# Minibinder mutations against a bacterial PurE domain-containing protein

Target, a bacterial PurE domain-containing protein: MANNSIKAILILGSTSDEVFAGKITEKLTEYGISFEQHVASAHKQAREALEILEKHKDEKVIYITIAGRSNALSGFVAGNSNKPVIACPPFADKLDMMVNVNSTLQMPSNVPVMTILDPVNAALAIKRISELTN

Starting binder: GYSKEEIEIGARILLKFLKENGQDEYYNILKKAADKKDYDEMEYLINKLGDDAEAKGLNIYIIQ

A model of the two together, with the target as the first chain:
Amino acid sequence: MANNSIKAILILGSTSDEVFAGKITEKLTEYGISFEQHVASAHKQAREALEILEKHKDEKVIYITIAGRSNALSGFVAGNSNKPVIACPPFADKLDMMVNVNSTLQMPSNVPVMTILDPVNAALAIKRISELTN
Amino acid sequence: GYSKEEIEIGARILLKFLKENGQDEYYNILKKAADKKDYDEMEYLINKLGDDAEAKGLNIYIIQ
Repeated sequence: MANNSIKAILILGSTSDEVFAGKITEKLTEYGISFEQHVASAHKQAREALEILEKHKDEKVIYITIAGRSNALSGFVAGNSNKPVIACPPFADKLDMMVNVNSTLQMPSNVPVMTILDPVNAALAIKRISELTN
Repeated sequence: GYSKEEIEIGARILLKFLKENGQDEYYNILKKAADKKDYDEMEYLINKLGDDAEAKGLNIYIIQ
């Protein structure tokens, strides 16, 4: 029977988040976990974000959203997909953290978002979930 | 920069955290600035007191 490995789909709110995303993808590579990376903004590119979600709707995937405090990407992805979503918000200081984390925790019913602040832990969480499904 | 709304959100979150963790001195300092709507001082204090709380071993990453 074929090995049914989880793939990580990273959706970044801006190209400026690519360095931060690299902290996650470096660990995913180390763990042998396949991934794709996209840059999309829910505010401006909702159609493109929806196209990413449709592309992967029948795949065994986990979404990782990497978006600054002014971007509602995590809720948009979780509200428009039935796949697990990890929000891994980048932040520069404690105020940035509080505002960005708060936005990932203010979800209506049926919009589940898991918030993990440490990018290394976000990758490790995916590794552990992958081990459950192998 | 941060907007006034963002600073208000940060102040609300940190004040709740400080009160729940028995940090009365830090709470009173930030509350005074918040009551005056001194947004420059609030921004400074949120970052400073958040860093100080973390440095003394409080888990700031479980704020709600």

All structures, and all effects of mutations on binding, were computed rather than measured.

## R12Q, L14D and I60N

In the predictions, R12Q, L14D and I60N seemed to diminish affinity sharply relative to the starting binder. L14 in binder helix 1 had rested against target M98, and loop residue I60 against target M97 and M98, while R12 had only grazed target N102. The mutant could not be placed reliably. Polar side chains were probably poor partners for the methionines, though no single mutation could be blamed.

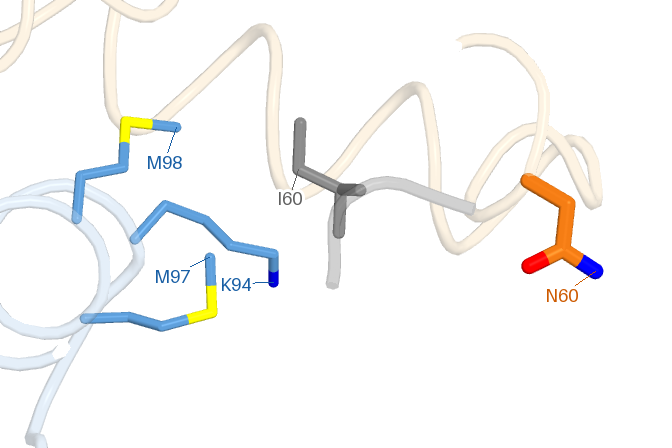
I60N beside target K94, M97 and M98, with the old side chain gray, the new one orange and target residues blue. In every panel, a dashed line is a polar contact in that particular model; the discussion ignores those that don't recur across predictions.

## I7L, N47F and Y61W

With I7L, N47F and Y61W, affinity was expected to fall steeply. N47 in binder helix 3 had hydrogen-bonded to the backbone of target K94 and L95, loop residue Y61 had lain against target M97 and L117, and I7 had brushed target L95. No dependable complex emerged. A phenylalanine side chain cannot make those hydrogen bonds, which offered one explanation, and the bulkier tryptophan offered another.

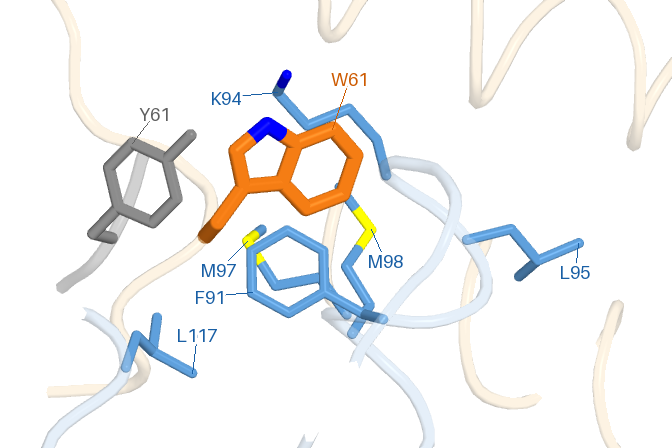
Y61W with nearby target residues, including F91, M97, M98 and L117.

## Y2W, R12L and E43L

Predicted binding was severely impaired under Y2W, R12L and E43L. Binder Y2 had nestled among target R69, L95 and D96, hydrogen-bonding to target D93 and the D96 backbone. Binder E43 had leaned on target L95, whereas R12 was peripheral. The mutant's position was uncertain, but tryptophan, larger and without a hydroxyl, may have fitted the tyrosine's site poorly.

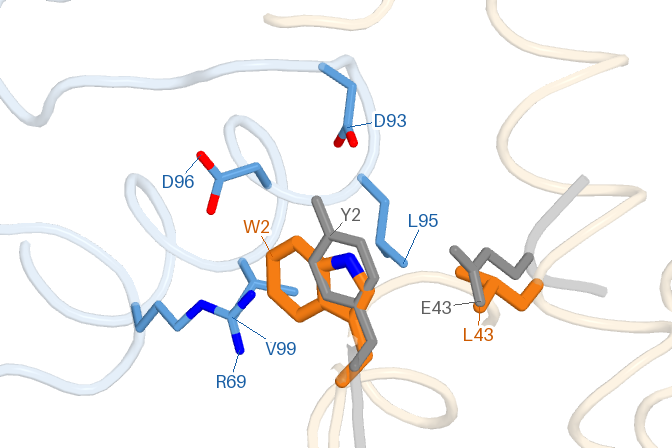
Y2W and E43L with target R69, D93, L95, D96 and V99.

## I7P, Y26R and I63Q

The computed verdict on I7P, Y26R and I63Q was strongly detrimental. Binder I63, in the C-terminal loop, had contacted target M98, I7 had hardly reached target L95, and Y26 in helix 2 had no lasting target contact. With no trustworthy arrangement to inspect, damage to the binder's fold was one possibility, since proline removes a backbone hydrogen-bond donor from helix 1.

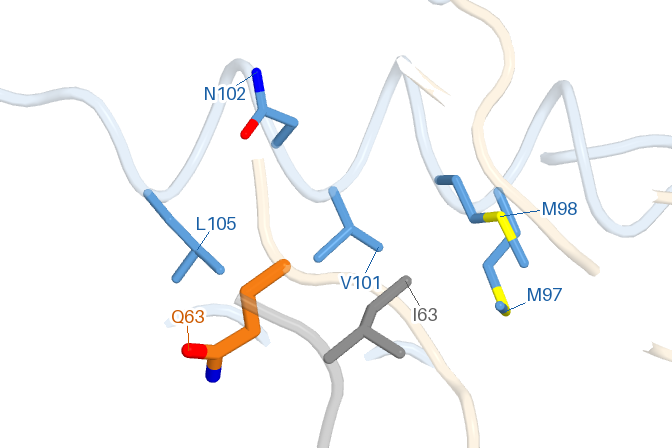
I63Q near target M97, M98, V101, N102 and L105.

## E6P and D51P

E6P and D51P appeared to weaken modelled affinity greatly. Binder E6 in helix 1 had formed a salt bridge with target R69, and binder D51 in helix 3 another with target K94. The mutant found no convincing fit. It had lost two complementary charges and gained two helix-disrupting prolines, and these effects could not be separated.

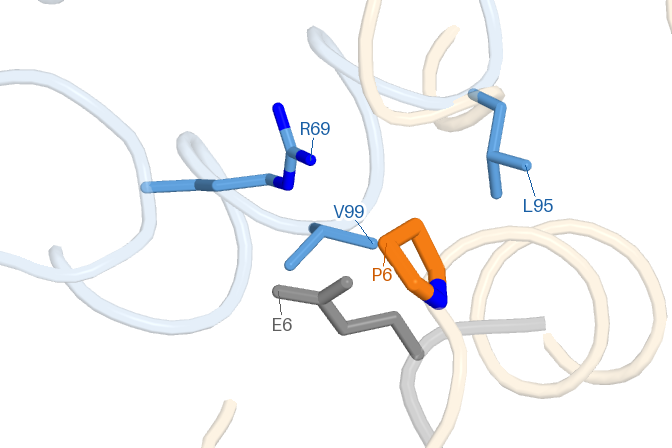
E6P alongside target R69, L95 and V99.

## Y2H and L14Y

With Y2H and L14Y, affinity was predicted to drop far below that of the starting binder, which remained the running best. No bound geometry could be trusted. Histidine may have been too short to reproduce the hydrogen bonds from binder Y2 to target D93 and D96, while tyrosine may have crowded the spot where binder L14 had met target M98.

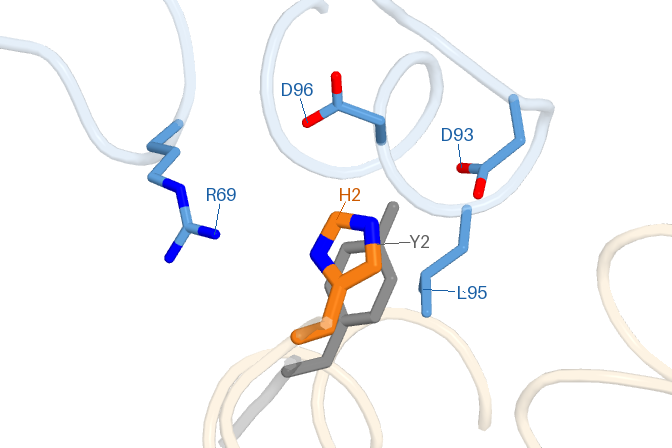
Y2H among target R69, D93, L95 and D96.

## E43T and I63Q

Modelled binding improved under E43T and I63Q, and this mutant became the running best. In binder helix 3, T43 kept the contact with target L95, and a small uncharged side chain plausibly suited that leucine better than glutamate. Q63 gave up the isoleucine's contact with target M98 and only skimmed target K94.

Next to it, binder Q64 gained contacts with target F20 and F91, including a hydrogen bond to the F91 backbone, while binder I46 and I60 eased away from target M98. The tail had apparently resettled, but neither mutation could be credited alone.

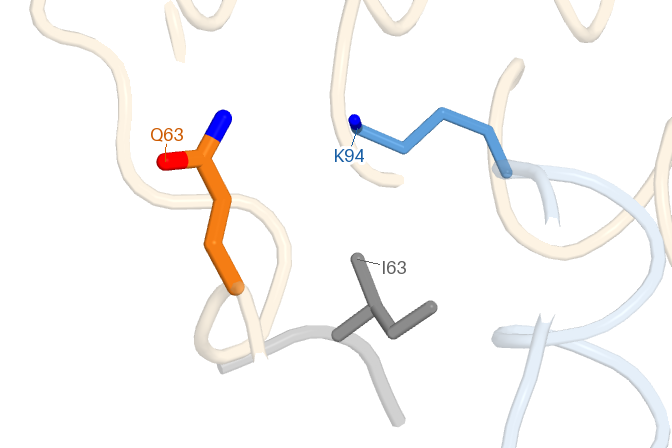
I63Q shown with target K94.

## L14I and G50E

L14I and G50E were computed to be highly detrimental against the new running best. Binder L14 had contacted target M98, and G50 in helix 3 had lain just within reach of target K94. Although glutamate near lysine might look attractive, the mutant had no well-defined placement. There may have been too little room for a long side chain at position 50, or isoleucine's branching may have disturbed the fit at position 14.

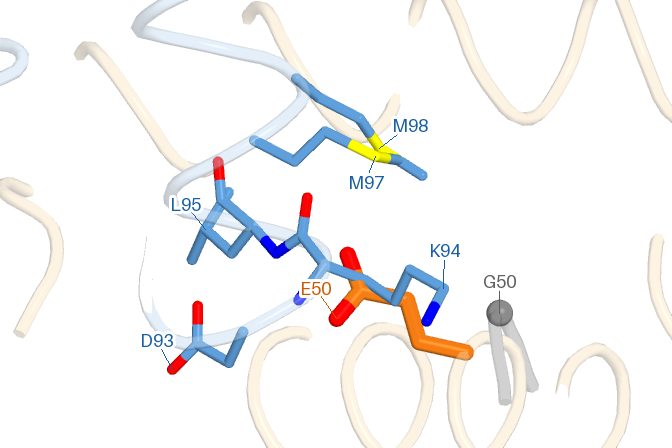
G50E beside target D93, K94, L95, M97 and M98.

## I7V, D52E and N59P

I7V, D52E and N59P seemed to enhance predicted affinity, and all three were carried forward. Binder V7 touched target L95 as lightly as isoleucine had. Position 52 in helix 3 and position 59 in the following loop made no persistent target contact before or after.

Elsewhere, binder I46 regained target M98 and binder N47 added a hydrogen bond to target D93. The benefit was presumably indirect, perhaps through proline stiffening the loop, since the mutated residues' own contacts did not explain it.

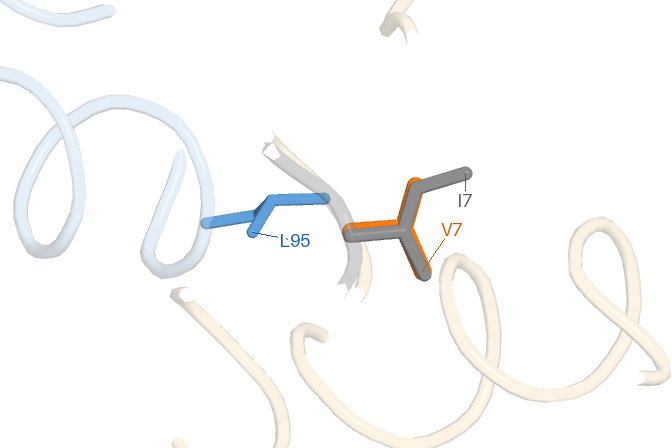
I7V next to target L95.

## V7D and Q64F

With V7D and Q64F, a large decrease in affinity was expected. In the running best, the terminal Q64 had sat against target F20, P90 and F91 and hydrogen-bonded to the backbone of target P89, F91 and L117. The mutant gave no reliable complex. Phenylalanine removed the side-chain amide, and aspartate put a charge near hydrophobic target L95; either could have been costly.

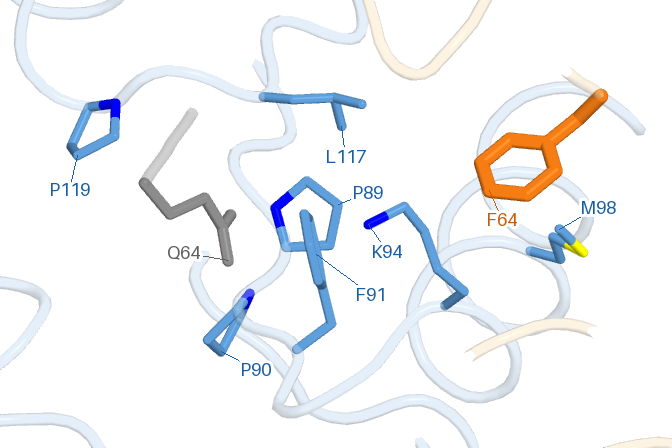
Q64F with target residues including P89, P90, F91 and L117.

## Y2K and Q64E

Computed binding was badly impaired under Y2K and Q64E, and the binder's location became uncertain. Lysine removed the ring that had lain against target R69, L95 and D96, and may have been repelled by the arginine. At the binder's other end, glutamate kept glutamine's shape but could not donate side-chain hydrogen bonds to the target backbone.

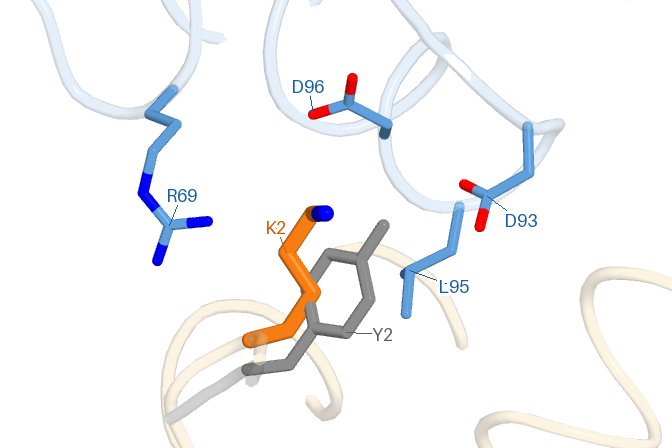
Y2K amid target R69, D93, L95 and D96.

## K16F, A55K and Q63I

The prediction for K16F, A55K and Q63I was markedly unfavorable. None of these binder positions, in helix 1, helix 3 and the tail respectively, held a steady target contact before or after. Binder Q64, however, lost its contact with target F20 and its hydrogen bonds to the backbone of target P89 and F91. This suggested a shifted tail, but did not establish why the decline was so large.

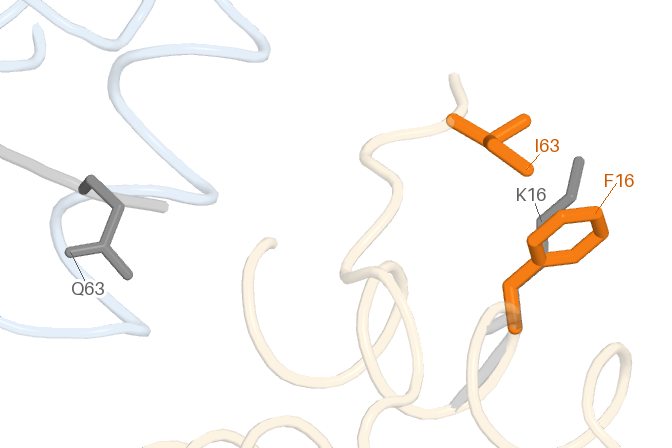
Q63I and K16F, with no target residue close enough to be drawn.

## N47K, G50T and Q63I

N47K, G50T and Q63I appeared to reduce computed affinity drastically. Binder N47 had hydrogen-bonded to target D93 and the backbone of target K94 and L95, whereas G50 had only grazed target K94 and Q63 had no regular partner. No credible binding mode remained. Lysine probably could not reproduce the short amide's geometry, even with an aspartate nearby, and threonine may have added crowding.

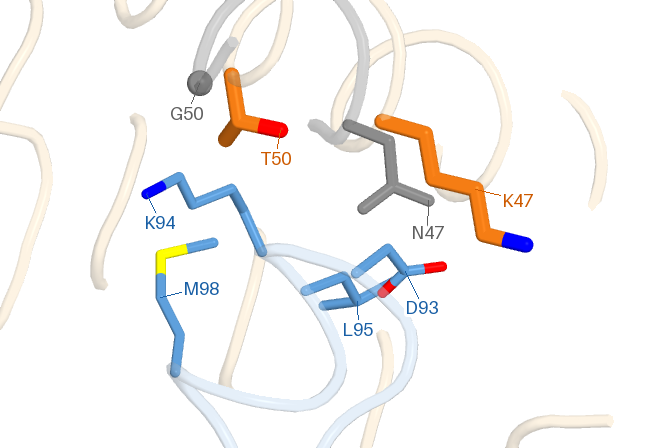
N47K and G50T with target D93, K94, L95 and M98.

## G50A and Q63I

With G50A and Q63I, affinity was predicted to stay about the same, so the running best was kept. Binder A50 now rested on target K94, and I63 lightly touched target M97 and L105. Binder Q64 lost the same contacts with target F20, P89 and F91 as in the K16F, A55K and Q63I mutant. Either the new contacts compensated, or those of Q64 mattered less than that mutant had suggested.

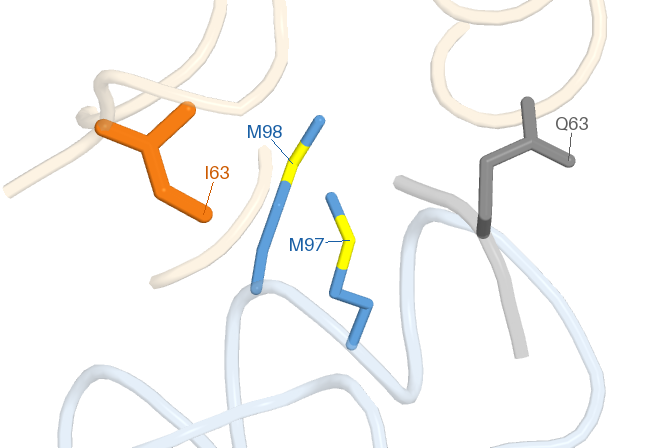
Q63I near target M97 and M98.

## Y2W and N47L

Binding under Y2W and N47L was predicted to be much weaker. Binder Y2 and N47 had both hydrogen-bonded to target D93, and between them to the backbone of target K94, L95 and D96. The mutant could not be positioned with confidence. Losing the hydroxyl and the amide together probably dismantled this network, and extra hydrophobic surface did not appear to make up for it.

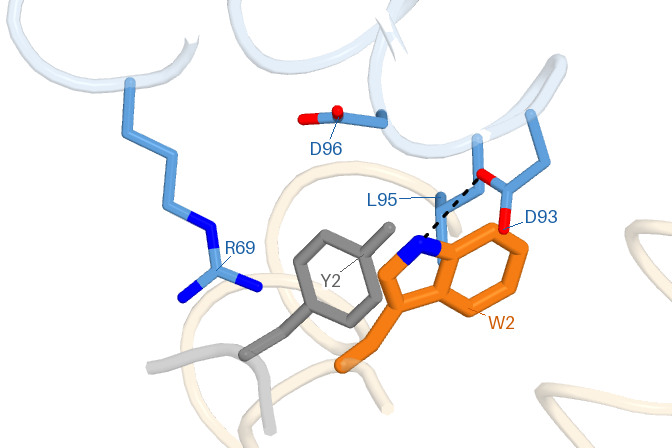
Y2W beside target R69, D93, L95 and D96.

## S3T, A53L and I60V

The computed verdict on S3T, A53L and I60V was beneficial, making this mutant the running best. Binder I60 had been only loosely touching target K94, M97 and M98, whereas the smaller V60 settled against both methionines. Position 3 near the N-terminus and position 53 in helix 3 still had no stable target contact.

Binder Y61 gained target M98, and binder I9 replaced I13 against target N102. Binder Q64 lost target F20 and its hydrogen bond to the target P89 backbone. Valine may have let the loop sit closer, though its effect was not isolated.

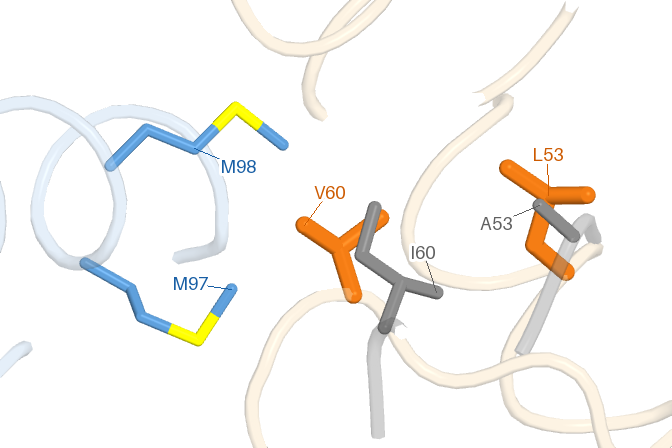
I60V and A53L with target M97 and M98.

## The overall best design

The best design carried S3T, I7V, E43T, D52E, A53L, N59P, I60V and I63Q. It was predicted to bind far better than the starting binder, through a confidently modelled interface.

Final binder: GYTKEEVEIGARILLKFLKENGQDEYYNILKKAADKKDYDEMTYLINKLGDELEAKGLPVYIQQ

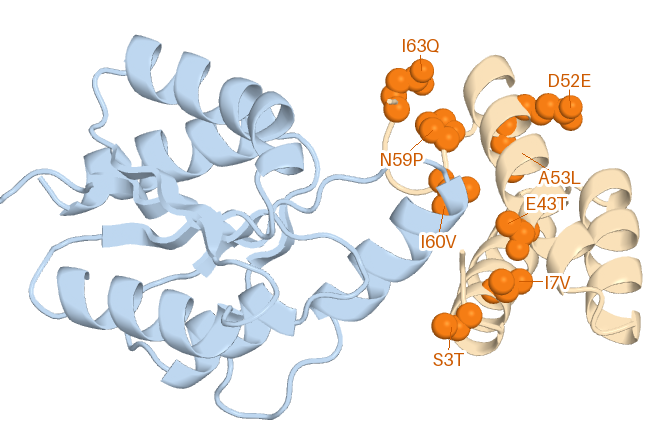
The final complex, with the target pale blue, the binder pale orange and side chains that differ from the start as orange spheres.

## What the predictions favored

The predictions favored hydrophobic cover for target L95, M97 and M98. Binder I13, L14, I46, V60 and Y61 surrounded M98, with V60 and Y61 also covering M97, and T43 and I46 meeting L95. In the binder's tail, I62 extended the interface to target F91, L117 and D118, and Q64 also met F91.

Around this patch, they favored specific polar partners: tyrosine at binder position 2 and asparagine at 47 for target D93 and the adjoining backbone, acidic E6 for target R69, and acidic D51 and E54 for target K94. Binder position 50 was best kept as small as glycine or alanine.

The changes to avoid were prolines in the helices, polar replacements at binder positions 14 and 60, and substitutions of binder Y2, N47 or Q64. Each appeared only in mutants predicted to be far worse, but always alongside other mutations, so these cautions remained inferences.